A binder for this site on a PqqD family protein from a Lentisphaerota bacterium must satisfy two kinds of chemistry at once. An exposed strand offers backbone hydrogen bonds, while the neighboring helices mix nonpolar side chains with charged ones that are costly to bury without a partner. The binder here is a nanobody, numbered sequentially rather than by an antibody scheme. Every structure described, and every gain, loss or lack of change, is a computational estimate rather than a measurement.

Target sequence: MDIHYQRQVGVAARDVAGSCLLIPAGASARSVFTLNPTANHLWELLAEPQSADMLAQSLAESYRIGIDRARRDVAIFLSEMQARGLIKATPENGVASGAQKG

Starting nanobody: QVKLQESGGGLVQPGESLTLSCAVSVRILGNPAEGWYRQAPGKQREMVASITSDGTTTYLDSVKGRFTVSRDNTKNTVKLQMNSLKPEDTAIYYCNAEEEGKFLSITYWGQGTQVTVSS

Predicted complex (target, then binder):
Amino acid sequence: MDIHYQRQVGVAARDVAGSCLLIPAGASARSVFTLNPTANHLWELLAEPQSADMLAQSLAESYRIGIDRARRDVAIFLSEMQARGLIKATPENGVASGAQKG
Amino acid sequence: QVKLQESGGGLVQPGESLTLSCAVSVRILGNPAEGWYRQAPGKQREMVASITSDGTTTYLDSVKGRFTVSRDNTKNTVKLQMNSLKPEDTAIYYCNAEEEGKFLSITYWGQGTQVTVSS
């Protein structure tokens, strides 16, 4: 099954002193997320739906690292982002099943 | 969703004590650092006290010996004991927590609680 990921709706992004900060809409716990440079690269790609493998290929090429390392880094990145509600996952050719925002 | 909620603020006389409490709605994983910041009118927010997951504490020089930060992991609370309060301690006090992952750093803030020490 090929799963695609993209940015969650309503997450604001700001560039402050060279750091990318994300602020999700409707967050109850006044949280601010700071992305490191690698995470920011992947976040930029997630403006469009991306599979984990597409992200890994882009990361491997951009940072000139091995594809296996890129896959491991992408898996960790996606896990961190999903745990914080910053991205959503959509099955390939499936109906989006993300949580409805109130 | 992690929520931080401060309580215990109020109006006191110089020399009196207050205990601030910060309830954390869900345990933060990943060995977070937790602490207290304050902001007086017209001033920048400043760190007052912090406590790491292993219990190491750090304090603003002007509060050392008067303030004590502590954590109760069984109740998911962080406390700030403030003794010998001075008018200069008047500020809004904010609880915070910082969690660092490989790709994300996460900063959580409470709404703040007012502490006023009469002059």
């Amino acid at each position: 099954m090929d799963i695609h990921y993209q940015r969650q709706v309503g997450v604001a992004a700001r560039d402050v002193a060279g750091s990318c900060l994300l602020i999700p809409a409707g967050a109850s716990a006044r949280s601010v997320f700071t992305l490191n440079p690698t995470a920011n690269h992947l976040w930029e790609l997630l403006a469009e739906p991306q599979s984990a493998d597409m992200l890994a290929q882009s990361l491997a090429e951009s940072y000139r690292i091995g594809i296996d390392r890129a896959r491991r880094d992408v898996a960790i990145f996606l896990s961190e982002m999903q745990a914080r509600g910053l991205i959503k996952a959509t099955p390939e050719n499936g109906v989006a099943s993300g949580a409805q925002k109130g | 969703q992690v929520k931080l909620q401060e309580s215990g603020g109020g109006l006191v006389q110089p020399g009196e004590s207050l205990t601030l409490s910060c309830a954390v709605s869900v345990r933060i994983l990943g060995n977070p650092a937790e602490g207290w910041y304050r902001q007086a009118p017209g001033k920048q927010r400043e760190m007052v006290a912090s406590i790491t997951s292993d219990g190491t504490t750090t304090y603003l020089d002007s509060v050392k010996g008067r303030f004590t930060v502590s954590r109760d992991n069984t109740k998911n609370t962080v406390k700030l004991q403030m003794n010998s309060l001075k008018p200069e301690d008047t500020a809004i006090y904010y609880c915070n927590a910082e969690e660092e992952g490989k790709f994300l750093s996460i900063t959580y803030w409470g709404q703040g609680t007012q502490v006023t020490v009469s002059s």

In the starting model, the nanobody's CDR3 loop runs along the target strand, its residues 103, 105 and 107 pairing backbone to backbone with target Asn36, Thr34 and Val32. Each candidate is made from, and compared with, the best design so far, called the template. Edits always refer to the nanobody and lie in CDR3 unless otherwise placed.

For E99Q/G101A/K102R, the predicted call is better. Binder Gln99 gives up the salt bridge to target Arg84, while Ala101 rests against target Glu80, which glycine hardly reached. Binder Arg102 keeps lysine's contacts, including the salt bridge to target Asp73, though it approaches the like charge of target Arg69. Binder Leu104 loses its contacts with target Phe33 and Glu80. The added packing may help, but no edit can be credited alone. All three enter the template.

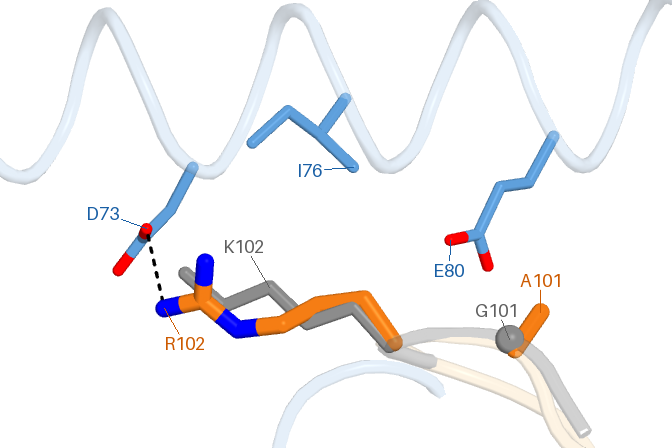
K102R and G101A beside target Asp73, Ile76 and Glu80, with old side chains gray, new ones orange and target residues blue. These views use one predicted model apiece and draw its polar contacts as dashes; a bond that most other predictions lack is treated as absent in the text.

Variant R102P/F103S/T107D has a far lower predicted affinity than the template. No reliable pose emerges, so only the old contacts can guide an explanation. Proline cannot replace the salt bridge to target Asp73, and serine lacks the ring with which binder Phe103 packs against target Thr38, Ala39, Asp73, Ile76, Phe77 and Glu80. Either loss could matter.

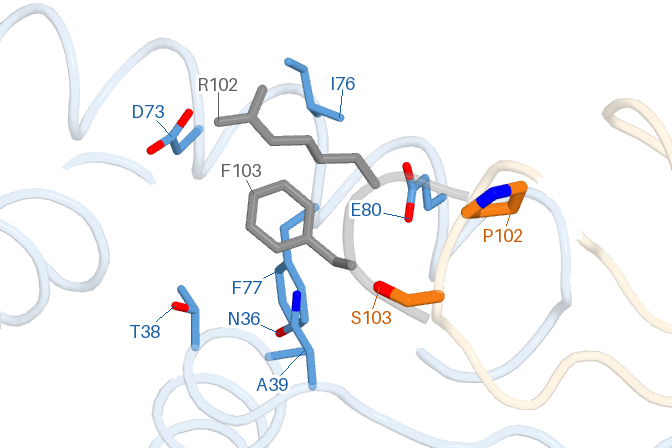
F103S and R102P, laid onto the template's pose, near target Asn36, Asp73, Phe77 and Glu80.

Relative to the template, F103T/L104E/T107I is expected to make the interaction much weaker. Its placement is also uncertain. Besides removing the ring, it puts a carboxylate where binder Leu104 lay against target Leu35, a nonpolar spot near target Glu80 that probably suits an acid poorly.

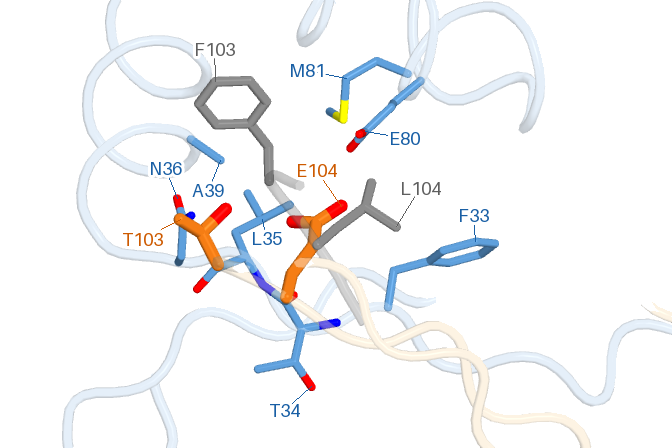
F103T and L104E, laid onto the template's pose, near target Leu35, Ala39, Glu80 and Met81.

The R102G/F103I/S105P variant's predicted affinity sinks far below the template's. The model settles on no binding mode. Binder Ser105 had paired with target Thr34, and proline, lacking an amide hydrogen, is a poor strand partner. The arginine and the ring disappear too, so the blame cannot be divided.

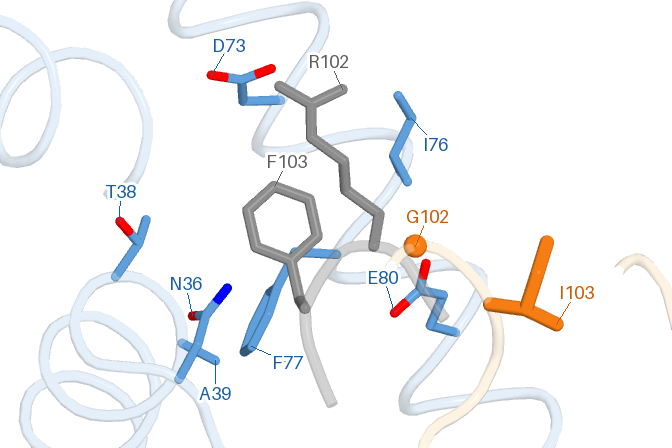
F103I and R102G, laid onto the template's pose, near target Asp73, Ile76, Phe77 and Glu80.

A101K/F103M/I106V is predicted to strongly disfavor complex formation. Binder Lys101 still touches target Glu80 but brings positive charge near target Arg84. Binder Met103 fills part of the ring's place, losing contact with target Ile76 and Glu80, and Val106 keeps target Phe33 but no longer reaches Arg84. Repulsion and thinner packing plausibly outweigh the contacts that binder Leu104 gains with target Glu80 and Met81.

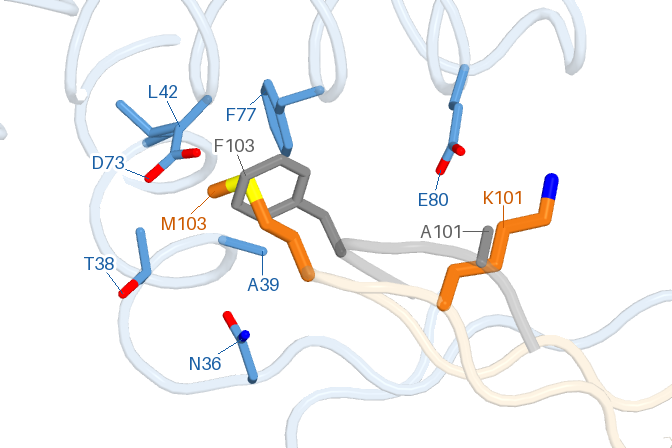
F103M and A101K near target Thr38, Ala39, Phe77 and Glu80.

The computed change in binding for F103L/I106T/Y108K is a large decrease. With no trustworthy pose, the cause is open. Leucine lacks the ring's flat face, threonine adds a hydroxyl where binder Ile106 packed on target Phe33 and Arg84, and lysine replaces the tyrosine that lay against target Ser31.

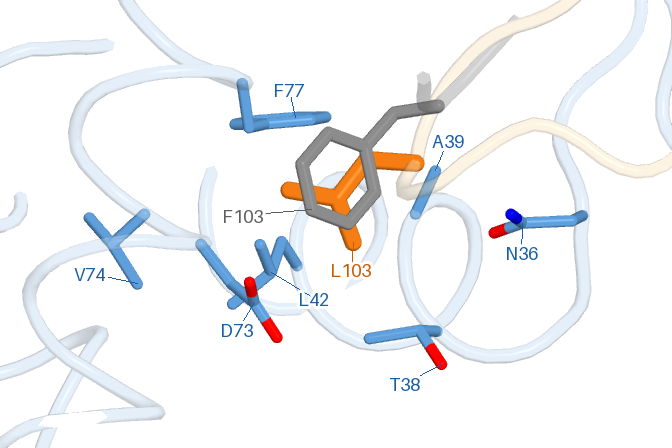
F103L near target Thr38, Ala39, Asp73 and Phe77.

For I106K, the predicted call is much worse. This edit alone is enough to leave the nanobody without a dependable pose. Binder Ile106 lies against target Phe33 and Arg84, so lysine presumably trades compact nonpolar packing for a positive charge beside another.

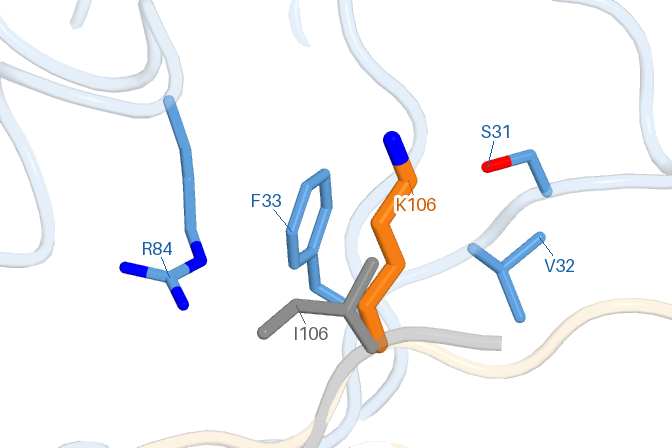
I106K near target Phe33 and Arg84.

Variant A101L has a higher predicted affinity than the template. Like alanine, binder Leu101 packs on target Glu80, but it offers more nonpolar surface to that residue's methylene groups. Binder Leu104 also gains packing on target Glu80 and Met81 and a hydrogen bond, involving backbone, to Glu80. The larger side chain may seat the loop more snugly. This candidate becomes the template.

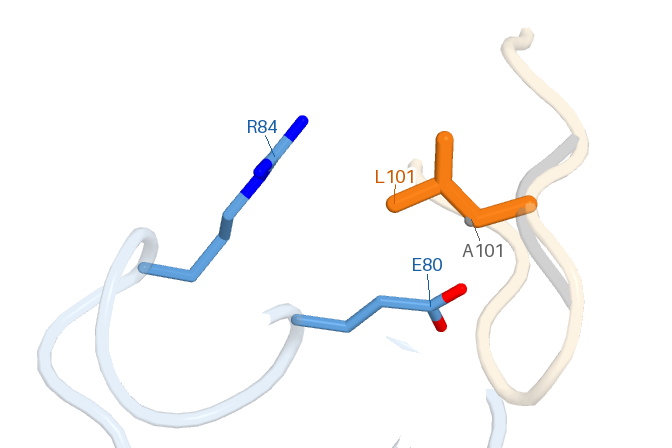
A101L near target Glu80 and Arg84.

Relative to the new template, L101N is expected to make the interaction weaker. Binder Asn101 only grazes target Glu80 and Arg84, and framework Trp109 of the binder loses its hydrogen bond to target Arg30. Since asparagine is close to leucine in size, nonpolar character appears to matter here despite the charged surroundings.

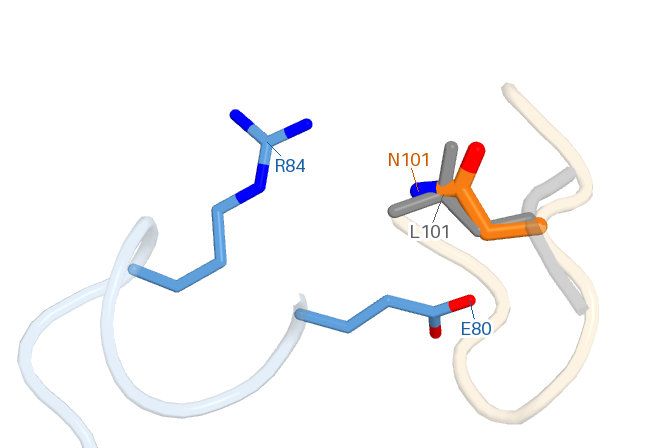
L101N near target Glu80 and Arg84.

The T57I/F103A/T107D variant's predicted affinity falls below the template's. Binder residue 57, in CDR2, makes no lasting target contact in either form, and Asp107 preserves the pairing with target Val32. Binder Ala103 keeps its backbone hydrogen bonds but packs only on target Phe77, and binder Arg102 loses its salt bridge to target Asp73. The missing ring is the likeliest cause.

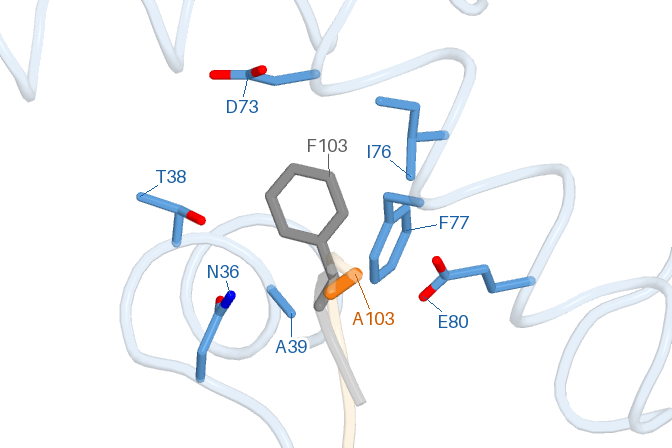
F103A near target Ala39, Asp73, Ile76 and Phe77.

F103N/L104G/Y108H is predicted to disfavor complex formation. Binder Asn103 adds a hydrogen bond to target Glu80, and His108 makes one to target Ser31. However, residue 103 now packs only on target Ala39 and Phe77, Gly104 gives up leucine's packing, and binder Arg102 again loses its salt bridge. The new polar contacts apparently do not repay these losses.

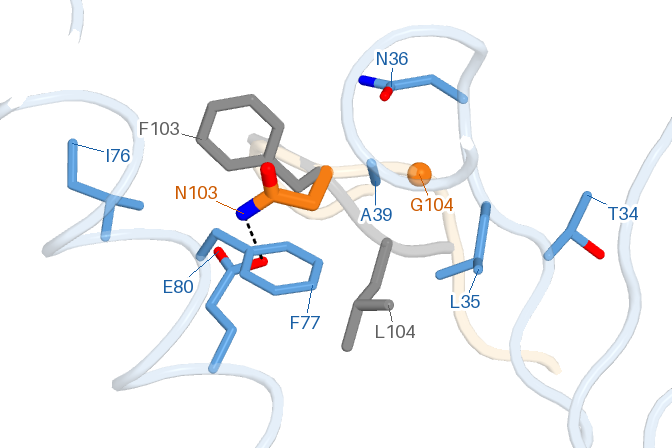
F103N and L104G near target Leu35, Ala39, Phe77 and Glu80.

The computed change in binding for I106F is a large decrease. Binder Phe106 still touches target Phe33 but loses Arg84. Binder Tyr108 gains packing on target Ser31, while Trp109 loses its bond to target Arg30. These modest shifts do not fully explain so large a drop, but they suggest that the position needs a particular shape as well as hydrophobicity.

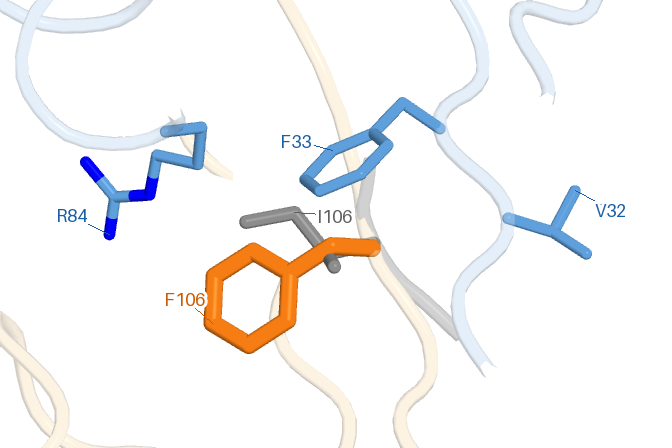
I106F near target Val32, Phe33 and Arg84.

For L101F/L104F/Y108I, the predicted call is worse. Binder Phe101 packs on target Arg84 instead of Glu80, Phe104 extends its packing to target Phe33 and Arg84, and Ile108, like tyrosine in the template, makes little contact. Meanwhile, binder residues 102, 103 and 104 all lose their hydrogen bonds to target Glu80. The bulkier rings may push the loop away from that glutamate.

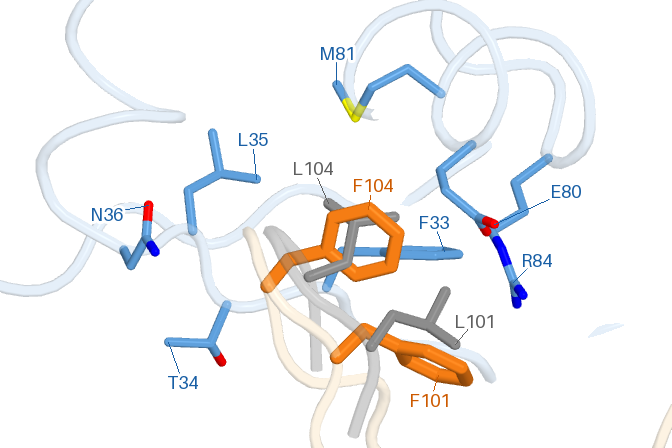
L104F and L101F near target Phe33, Leu35, Glu80 and Arg84.

Variant F103L/L104Y/I106R has a far lower predicted affinity than the template. Its pose cannot be assigned with confidence. Three nonpolar packing residues change together, and arginine at binder position 106 would bring a positive charge toward target Arg84, as lysine would.

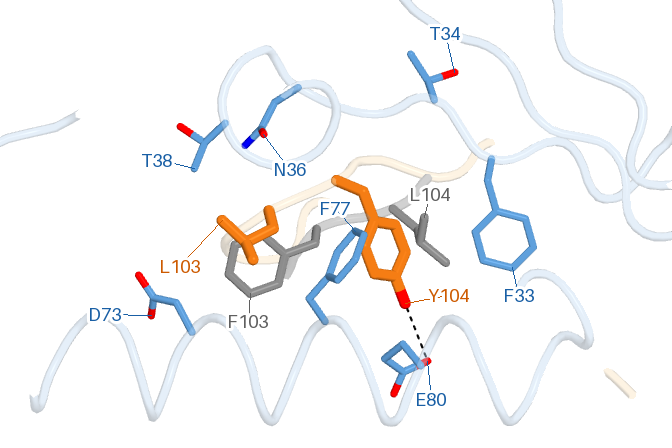
F103L and L104Y near target Phe33, Asp73, Phe77 and Glu80.

Relative to the template, L101G/I106V/T107D is expected to make the interaction weaker. Binder Val106 retains target Phe33 and Arg84 this time, and Asp107 still pairs with target Val32, though binder Trp109 loses its bond to target Arg30. Binder Gly101 scarcely meets target Glu80. That lost packing fits the other results at position 101, although valine may contribute.

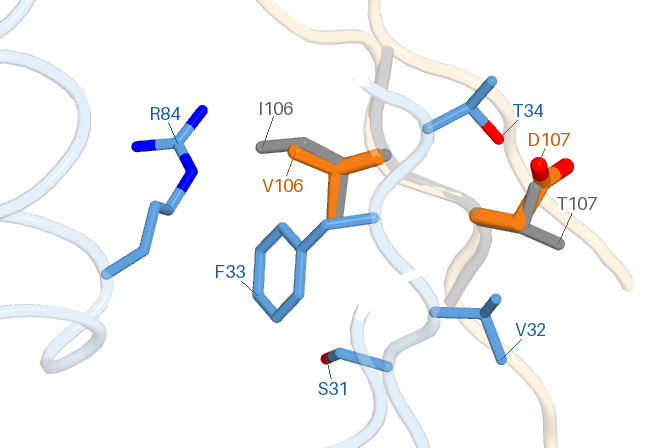
I106V and T107D near target Val32, Phe33 and Arg84.

The F103I variant's predicted affinity drops far below the template's. Binder Ile103 keeps the pairing with target Asn36 but packs only on target Phe77, and binder residues 102 through 104 lose their hydrogen bonds to target Glu80. This single edit suggests that the ring both fills the space between the target's helices and positions its neighbors. Branching close to the backbone may add a penalty, since the candidates carrying alanine or asparagine here are predicted to suffer less.

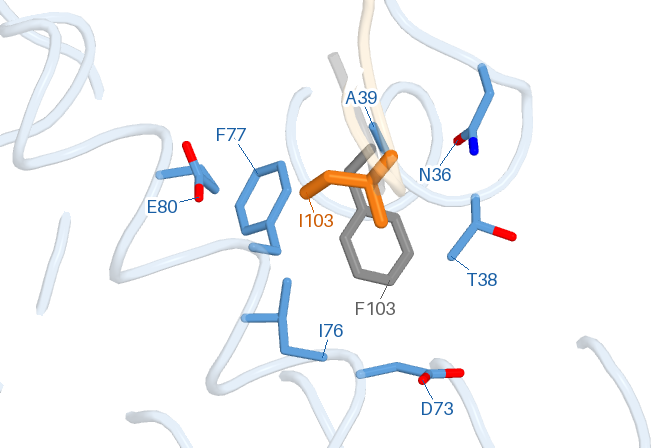
F103I near target Asn36, Ile76, Phe77 and Glu80.

N31D/S105T/T107D is predicted to favor complex formation. Binder residue 31, in CDR1, stays out of steady contact, Thr105 and Asp107 keep the pairings with target Thr34 and Val32, and binder Trp109 loses its bond to target Arg30. The contacts do not explain the gain. Threonine's preference for strands may help, as may negative charge near an arginine-bearing surface, but no edit is isolated. All three are carried forward.

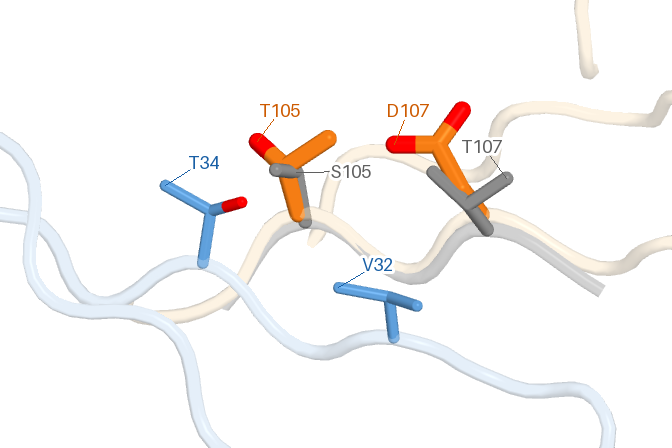
S105T and T107D near target Val32 and Thr34.

This candidate is the best overall, carrying N31D/E99Q/G101L/K102R/S105T/T107D relative to the start, and it is predicted to bind far better than the starting nanobody. Its modelled interface is confident and does include the bond from binder Trp109 to target Arg30, so that contact is probably borderline.

Final nanobody: QVKLQESGGGLVQPGESLTLSCAVSVRILGDPAEGWYRQAPGKQREMVASITSDGTTTYLDSVKGRFTVSRDNTKNTVKLQMNSLKPEDTAIYYCNAEQELRFLTIDYWGQGTQVTVSS

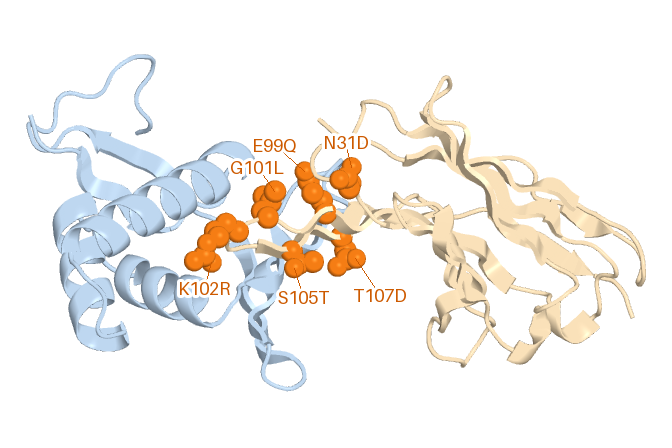
The whole final complex, with the target pale blue, the binder pale orange and side chains that differ from the start as orange spheres.

For this target, the predictions favor a CDR3 that pairs with the exposed strand and presents closely fitted nonpolar side chains. The clearest preferences are phenylalanine at binder position 103, against target Ala39, Ile76 and Phe77; isoleucine at 106, against target Phe33 and Arg84; and leucine at 101, against target Glu80. With less direct evidence, they favor leucine at 104 against target Leu35 and Met81, a positive residue at 102 for target Asp73, and threonine at 105 and aspartate at 107 in the paired strand. They argue against replacing the ring at 103, placing a positive charge or an aromatic ring at 106, putting asparagine at 101 and, more tentatively, introducing proline into the strand or bulk that disrupts the hydrogen bonds to target Glu80.